# Substitutions in a nanobody against a YCII-related domain

The surface that the nanobody covered lay on a YCII-related domain-containing protein from Pseudomonadota. It combined an alanine-rich helical face, bordered by polar and charged side chains, with the edge of a neighbouring strand. All structures and binding effects described here were computed from modelled interfaces, and none was measured.

Target sequence: MRRTADMGLYLVRMDHPHGEGWAQFVVEHVQYLKTLIDQGTLLASGPLQGTPLRAGFLIIMADSQQQVEALVAADPFSREGLICQLRIEQWDPLFGEWANRSSQTLPPALASLLD

Starting nanobody: QVQLQESGGGLVQAGGSLRLSCAASGNTFSIRVMGWYRQAPGKERELVASIIPDGLTLYADSVKGRFTISRDNAKNTVYLQMNSLKPEDTAVYYCAAWGYERVNPRTGTYRNKKYWGQGTQVTVSS

Predicted complex (target, then binder):
Amino acid sequence: MRRTADMGLYLVRMDHPHGEGWAQFVVEHVQYLKTLIDQGTLLASGPLQGTPLRAGFLIIMADSQQQVEALVAADPFSREGLICQLRIEQWDPLFGEWANRSSQTLPPALASLLD
Amino acid sequence: QVQLQESGGGLVQAGGSLRLSCAASGNTFSIRVMGWYRQAPGKERELVASIIPDGLTLYADSVKGRFTISRDNAKNTVYLQMNSLKPEDTAVYYCAAWGYERVNPRTGTYRNKKYWGQGTQVTVSS
């Protein structure tokens, strides 16, 4: 059983090259994402708007950076060479609608805001 | 550089079984996915199965329930157990391994790396 307290949140941005490849594999990509949603691993996914290349943005809950790398690598888009730029960043949503998923570990300068 | 060495192909009667193995060697630290593709005469190469270190698997619809992929992470080896083989499974089977290597530790940007084996023939007689 996976516990949210033992996991981190990761922001993933994937850019897709121009051409026919995105359309050819997007259905299989979405089917893969749905399996991750069913497992509780993928918390949010959607297209970025107004970017120079078509791009997707994902919020993934995982045990490690390496697990996120493996999940992205297993994506049909990765399999087919359709992710030409990839960024993965760990994220701690200290404030806002997602704060219930935060570690609540504040930088010392901000520690008084919780008192 | 990563080298992939396949074994286990051959001739088998319909309904029979084969087990393919693929060992990865060399600089394997960025490898995240291992899997099998196949290419039948006159057809495009297609994914058969893939697996990540944590055990998440993907299968082509045509092999679900008959083929099982597994992985020994300590040996960087992937296996494909092929049961209930059909003449339609006749193909050259290729091991593949891929992942993302972080290009800049400060920015979180990555580069894709993918490697292929030389292939092993599987022939299923009717």

Residues are numbered sequentially along each chain, without an antibody numbering scheme. In the starting model, the binder's CDR1 and CDR2 lay over the helical surface, while CDR3 reached from there to the target strand at Leu86 and Ile88. Each step was made on the running best and compared with it.

## Step 1: Positions 58 and 110

Changing leucine 58 to threonine in CDR2 and tyrosine 110 to aspartate in CDR3 was expected to lower affinity for the target. Leu58 had rested on the target's Tyr32. Tyr110 had hydrogen-bonded to target Gln65 and Glu69, lain against Glu69, Leu86 and Ile88, and paired its backbone with Leu86. The variant could not be placed reliably. Aspartate may have been repelled by Glu69, but the two substitutions could not be judged separately.

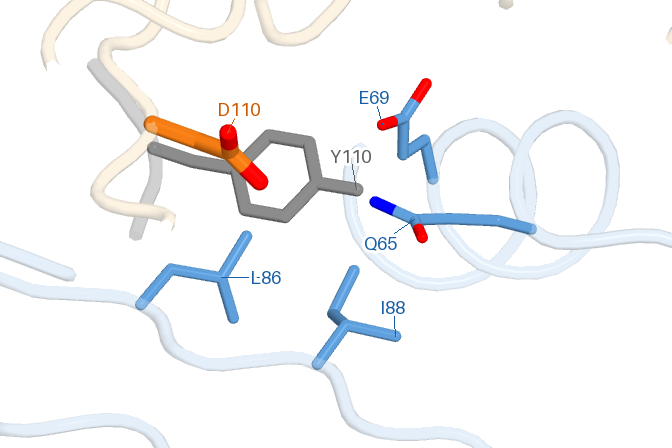
Tyrosine 110 to aspartate, with the old side chain in gray, the new one in orange, and target Gln65, Glu69, Leu86 and Ile88 in blue. Throughout, dashed lines are the polar contacts of just the one model drawn; a bond that most other predictions lack is treated as absent in the text.

## Step 2: Position 98

With tryptophan 98 changed to phenylalanine in CDR3, the predicted hold on the target loosened. Trp98 had covered the target's Ala73 and hydrogen-bonded to its backbone, whereas the variant's position was uncertain. Phenylalanine is smaller and lacks the indole NH, so both coverage and a hydrogen bond were probably sacrificed.

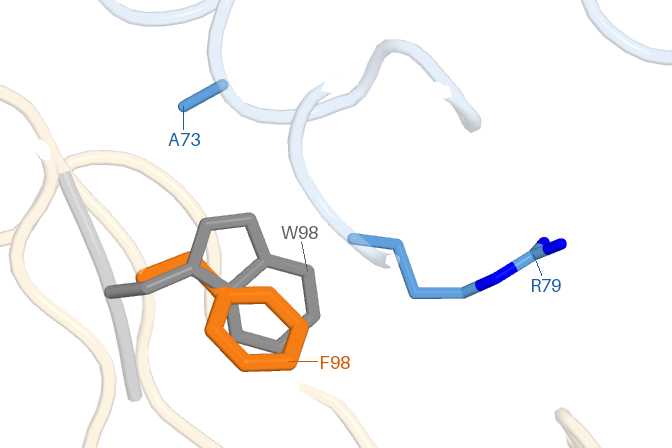
Tryptophan 98 to phenylalanine, beside target Ala73 and Arg79.

## Step 3: Position 99

Swapping glycine 99 to arginine in CDR3 gave a weaker predicted binder. Gly99 had only grazed the target's Ala73, and no dependable binding arrangement emerged with arginine. The loop may have needed glycine's flexibility or its lack of bulk.

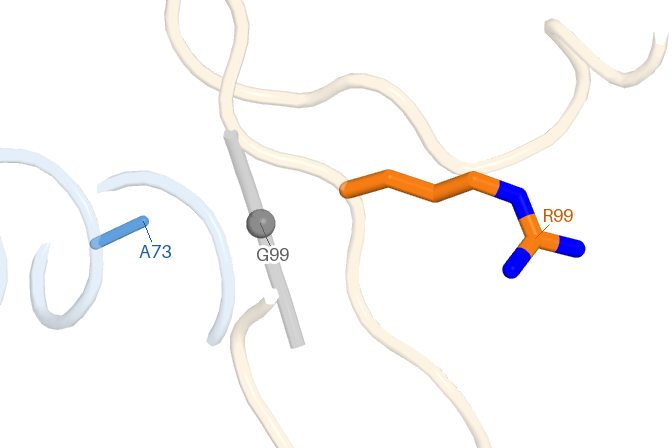
Glycine 99 to arginine, laid onto the earlier design's pose near target Ala73.

## Step 4: Position 108

Changing glycine 108 to lysine in CDR3 was expected to reduce affinity. Gly108 had formed a main-chain hydrogen bond with the backbone of target Ile88, and the variant had no well-defined placement. Lysine can make the same bond in principle, but perhaps could not adopt the loop shape that presented it to the strand.

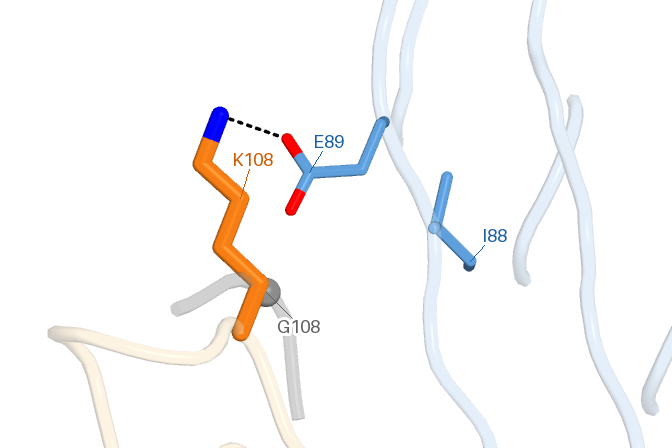
Glycine 108 to lysine, beside target Ile88 and Glu89.

## Step 5: Positions 32 and 110

With arginine 32 to glycine in CDR1 and tyrosine 110 to alanine in CDR3, the modelled grip slackened. The binder's Arg32 had lain along target Gln66, Glu69 and Ala70, forming a salt bridge with Glu69, while Tyr110 had linked helix and strand. Both large side chains went at once and the model became unreliable, so neither loss could be blamed alone.

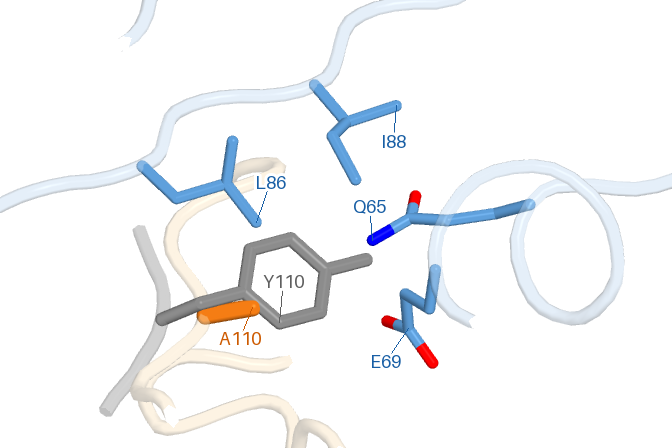
Tyrosine 110 to alanine, with target Gln65, Glu69, Leu86 and Ile88.

## Step 6: Position 112

Swapping asparagine 112 to isoleucine in CDR3 produced a stronger predicted binder. Asn112 had barely reached the target's Ser78, whereas isoleucine settled against it. A branched, nonpolar side chain probably filled this spot better than a polar amide. The variant became the running best.

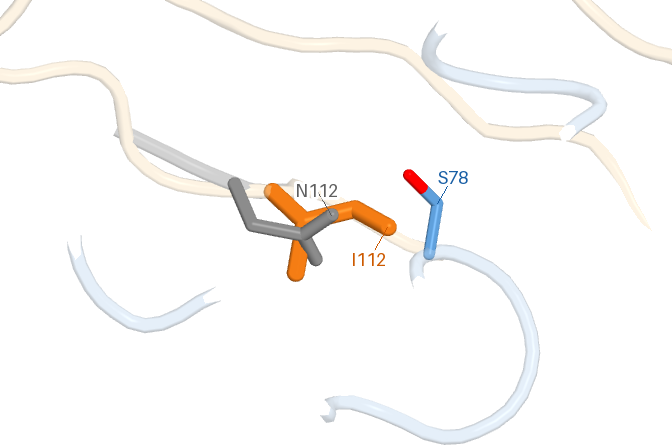
Asparagine 112 to isoleucine, next to target Ser78.

## Step 7: Position 52

Changing isoleucine 52 to threonine in CDR2 was expected to lower affinity sharply. In the running best, Ile52 had leaned on target Ala70 and Leu71, and the variant could not be positioned with confidence. In this setting, the smaller and more polar threonine presumably gave up useful nonpolar contact. Ile52 stayed.

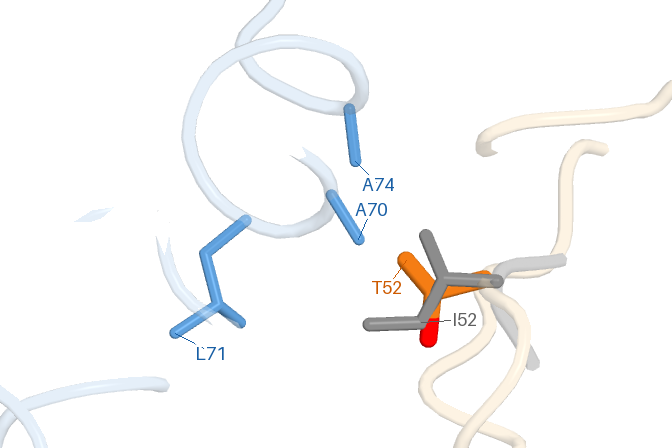
Isoleucine 52 to threonine, laid onto the earlier design's pose with target Ala70, Leu71 and Ala74.

## Step 8: Position 33

With valine 33 changed to methionine in CDR1, the computed hold loosened greatly. Val33 had sat against target Ala73 and Ala74, but methionine yielded no trustworthy complex. Alanines let a partner come very close to a helix, which probably left too little room for the longer side chain.

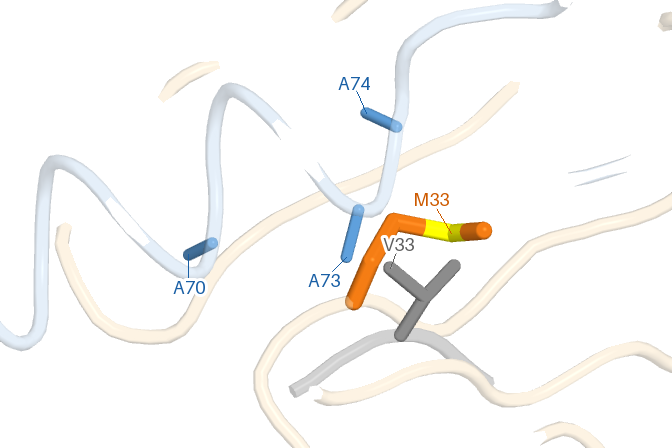
Valine 33 to methionine, facing target Ala70, Ala73 and Ala74.

## Step 9: Position 100

Swapping tyrosine 100 to serine in CDR3 left a much weaker predicted binder. Tyr100 had contacted target Val72, Ala73, Ser78 and Leu86 and hydrogen-bonded to Ser78. The variant's binding arrangement was unresolved. Serine kept a hydroxyl but probably offered too little nonpolar surface for this largely hydrophobic patch.

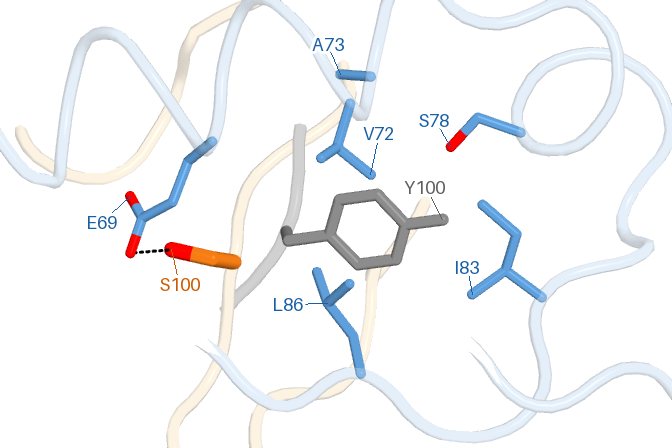
Tyrosine 100 to serine, among target Glu69, Val72, Ala73, Ser78, Ile83 and Leu86.

## Step 10: Positions 32 and 100

Changing arginine 32 to asparagine in CDR1 together with tyrosine 100 to valine in CDR3 was expected to raise affinity. The binder's Asn32 lay against target Ala70 and Ala73, without the former salt bridge to Glu69. Val100 gave up the hydrogen bond to target Ser78 but kept contact with Val72 and Leu86 and also met Glu69.

Elsewhere, binder Thr109 gained a hydrogen bond to target Arg87, while the binder's Val33, Tyr37 and Ile52 lost their packing with target Ala74, Arg79 and Ala70, respectively. The binder seemed to have reseated itself. Valine plausibly supplied the nonpolar surface that serine had lacked, although credit belonged only to the pair. Both substitutions were carried forward.

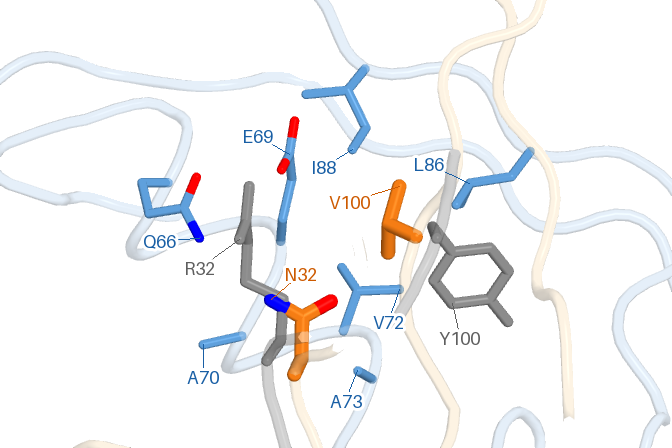
Tyrosine 100 to valine and arginine 32 to asparagine, with target Glu69, Ala70, Val72, Ala73 and Leu86 among the residues drawn.

## Step 11: Position 109

With threonine 109 changed to lysine in CDR3, the predicted hold weakened. Thr109's hydrogen bond to target Arg87 gave way to simple contact, and the binder's Tyr110 also came against that arginine. Bringing two positive charges together probably cost more than the added contact returned.

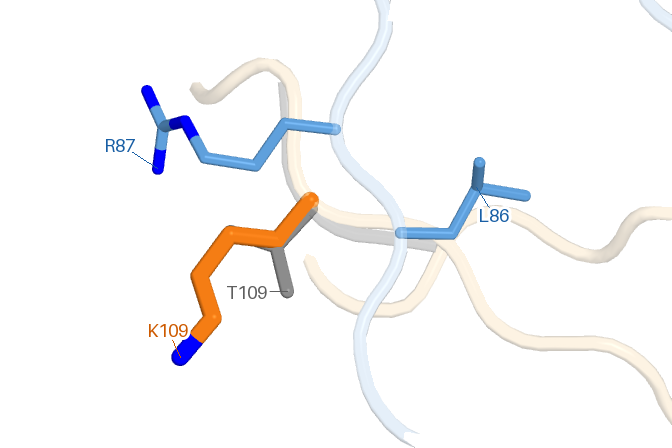
Threonine 109 to lysine, beside target Leu86 and Arg87.

## Step 12: Position 99

Swapping glycine 99 to serine in CDR3 made a far weaker binder in the model. Glycine's faint contact with target Ala73 was replaced by no consistent contact, although binder Val100 now met Ala73 and Tyr110 met target Glu69. These contacts did not explain so large a drop. As with arginine, a disturbed loop conformation was one possibility.

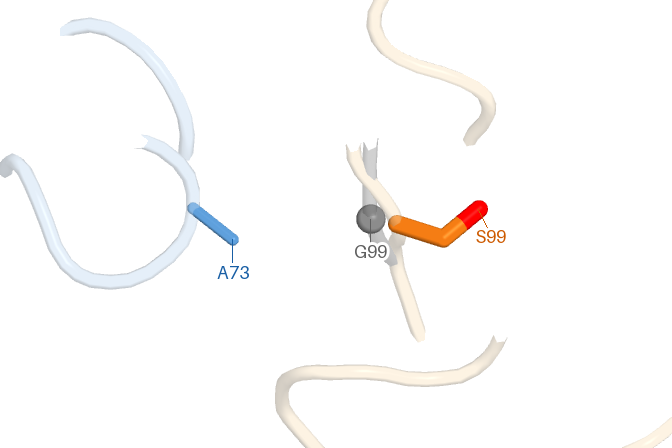
Glycine 99 to serine, near target Ala73.

## Step 13: Position 112

Changing isoleucine 112 to tyrosine in CDR3 was expected to lessen affinity. Ile112 had by now been touching target Ser78 and Ile83. Tyrosine stayed against Ser78 and hydrogen-bonded to the backbone of Ser78 and Arg79, but left Ile83. The binder's Val33, Tyr37 and Ile52 regained the contacts lost in step 10, while Val100 lost target Val72 and Thr109 lost its bond to target Arg87. The ring may have pushed the binder back toward its earlier seating.

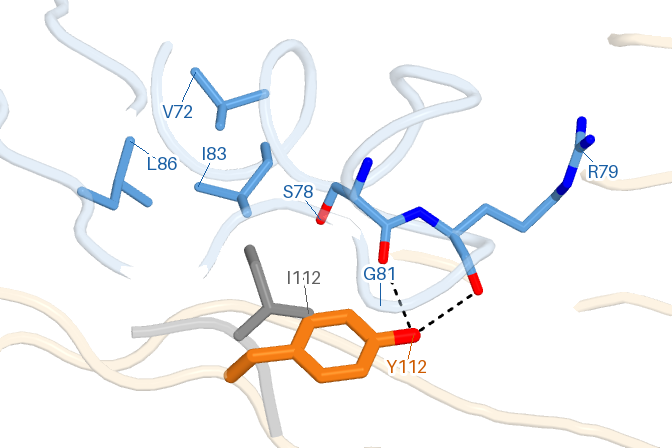
Isoleucine 112 to tyrosine, with target Val72, Ser78, Arg79, Gly81, Ile83 and Leu86.

## Step 14: Position 107

With threonine 107 changed to glutamate in CDR3, the predicted hold was essentially unchanged. Both residues hydrogen-bonded to target Arg87 through their backbone, which would explain why the side chain mattered little. The binder's Thr109 traded its hydrogen bond with Arg87 for plain contact. The running best kept Thr107.

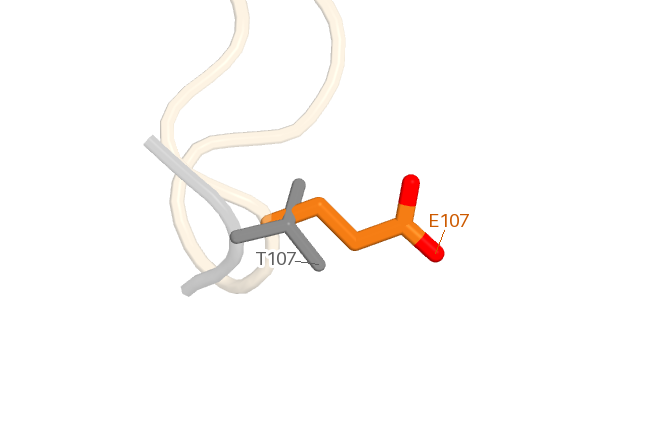
Threonine 107 to glutamate, with no target residue close enough to be drawn.

## Step 15: Position 99

Swapping glycine 99 to aspartate in CDR3 gave a far poorer predicted binder. Where glycine had skimmed target Ala73, aspartate left the complex without a reliable model. Positive, neutral and negative replacements had now all fared worse, which pointed to space or backbone geometry more than charge.

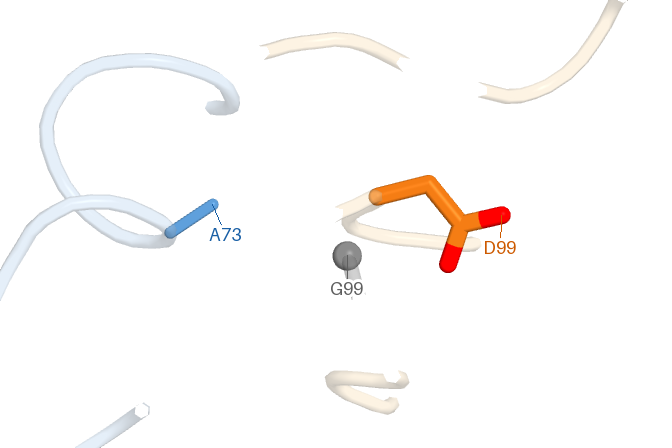
Glycine 99 to aspartate, near target Ala73.

## Step 16: Position 112

Changing isoleucine 112 to tryptophan in CDR3 was expected to lower affinity. Tryptophan hydrogen-bonded to target Ser78, kept contact with Ile83 and reached Leu86. Binder Val33 gained target Ala74, and Ile52 gained Ala70 and Leu71. However, binder Trp98 lost target Arg79, and Val100 lost Val72 and Leu86. Like tyrosine, the large ring seemed to make its contacts at the expense of Val100.

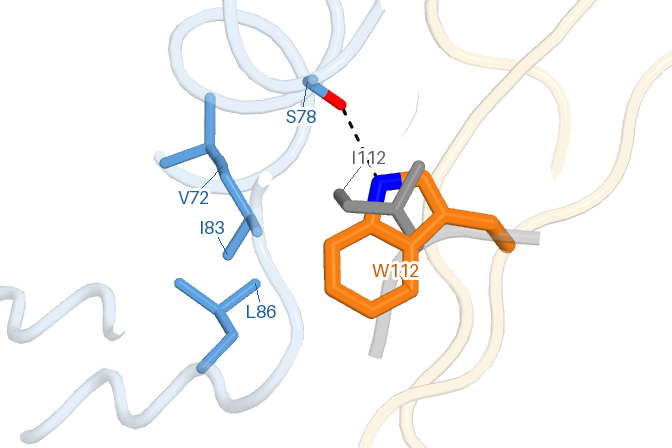
Isoleucine 112 to tryptophan, with target Val72, Ser78, Ile83 and Leu86.

## Step 17: Position 52

With isoleucine 52 changed to threonine in CDR2, the predicted hold tightened. Ile52 now only brushed target Ala70 and Ala74, and threonine brushed Ala74 alone. Binder Thr109 lost its hydrogen bond to target Arg87, so the contacts did not account for the gain. The same substitution had been very costly in step 7, when Ile52 was engaged with the helix. After step 10, there was probably little packing left to lose. Thr52 was carried forward.

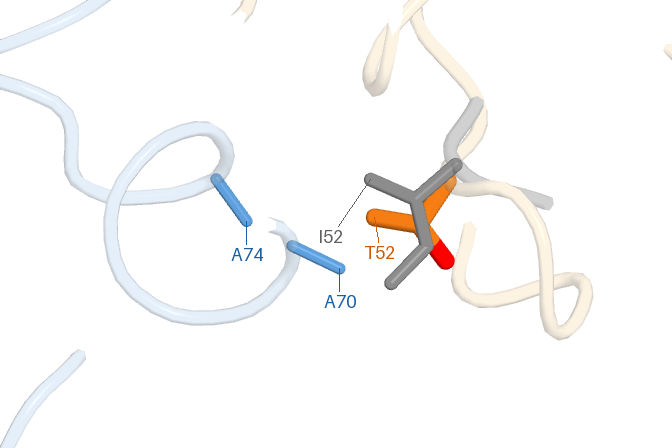
Isoleucine 52 to threonine, near target Ala70 and Ala74.

## Step 18: Position 110

Swapping tyrosine 110 to threonine in CDR3 left a much weaker predicted binder. Tyr110 had hydrogen-bonded to target Gln65, covered Leu86 and Ile88, and paired its backbone with Leu86. The variant could not be placed dependably. Threonine was probably too short to span strand and helix. This step isolated the position and agreed with the losses in steps 1 and 5.

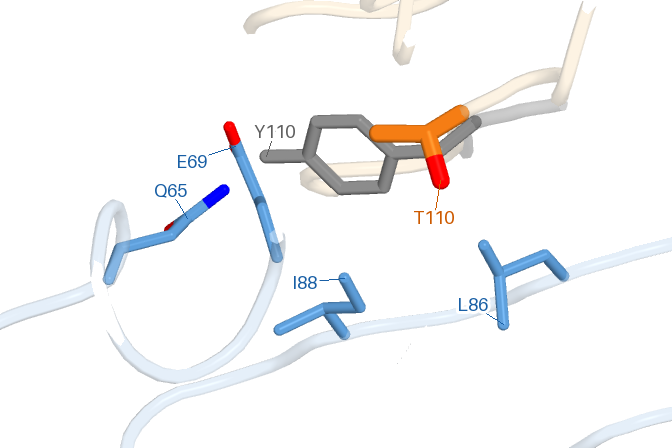
Tyrosine 110 to threonine, laid onto the earlier design's pose with target Gln65, Glu69, Leu86 and Ile88.

## The resulting design

The overall best came from step 17 and carried arginine 32 to asparagine, isoleucine 52 to threonine, tyrosine 100 to valine and asparagine 112 to isoleucine. It was predicted to bind far better than the start, with moderate confidence in the modelled interface.

Final nanobody: QVQLQESGGGLVQAGGSLRLSCAASGNTFSINVMGWYRQAPGKERELVASITPDGLTLYADSVKGRFTISRDNAKNTVYLQMNSLKPEDTAVYYCAAWGVERVNPRTGTYRIKKYWGQGTQVTVSS

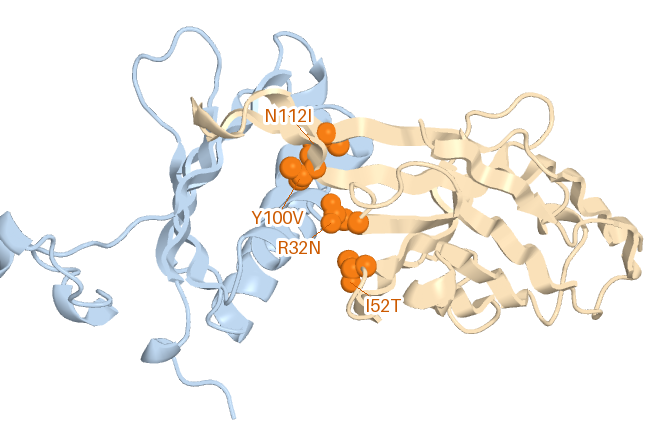
The whole final complex, with the target in pale blue, the binder in pale orange and the side chains that differ from the start as orange spheres.

## What the predictions favored

CDR3 carried most of the interface. Along the target strand from Leu86 to Ile88, the predictions favored backbone bonding from binder positions 107, 108 and 110, with glycine at 108 and a tyrosine at 110 that also reached target Gln65. Around target Ala73, they favored the binder's hydrogen-bonding Trp98, bare Gly99 and compact Val33. Medium-sized branched side chains suited the patch formed by target Val72, Ser78, Ile83 and Leu86: isoleucine at binder position 112 and, alongside Asn32, valine at 100. Binder Leu47 and Lys114 contacted target Arg79 but were never varied.

The predictions disfavored any tested side chain at binder position 99, methionine at 33, serine at 100, short residues at 110, aromatic rings at 112 and lysine at 108 or 109. Position 107 tolerated glutamate. Position 52 depended on its setting, with isoleucine favored while it lay against the helix and threonine once that contact had faded.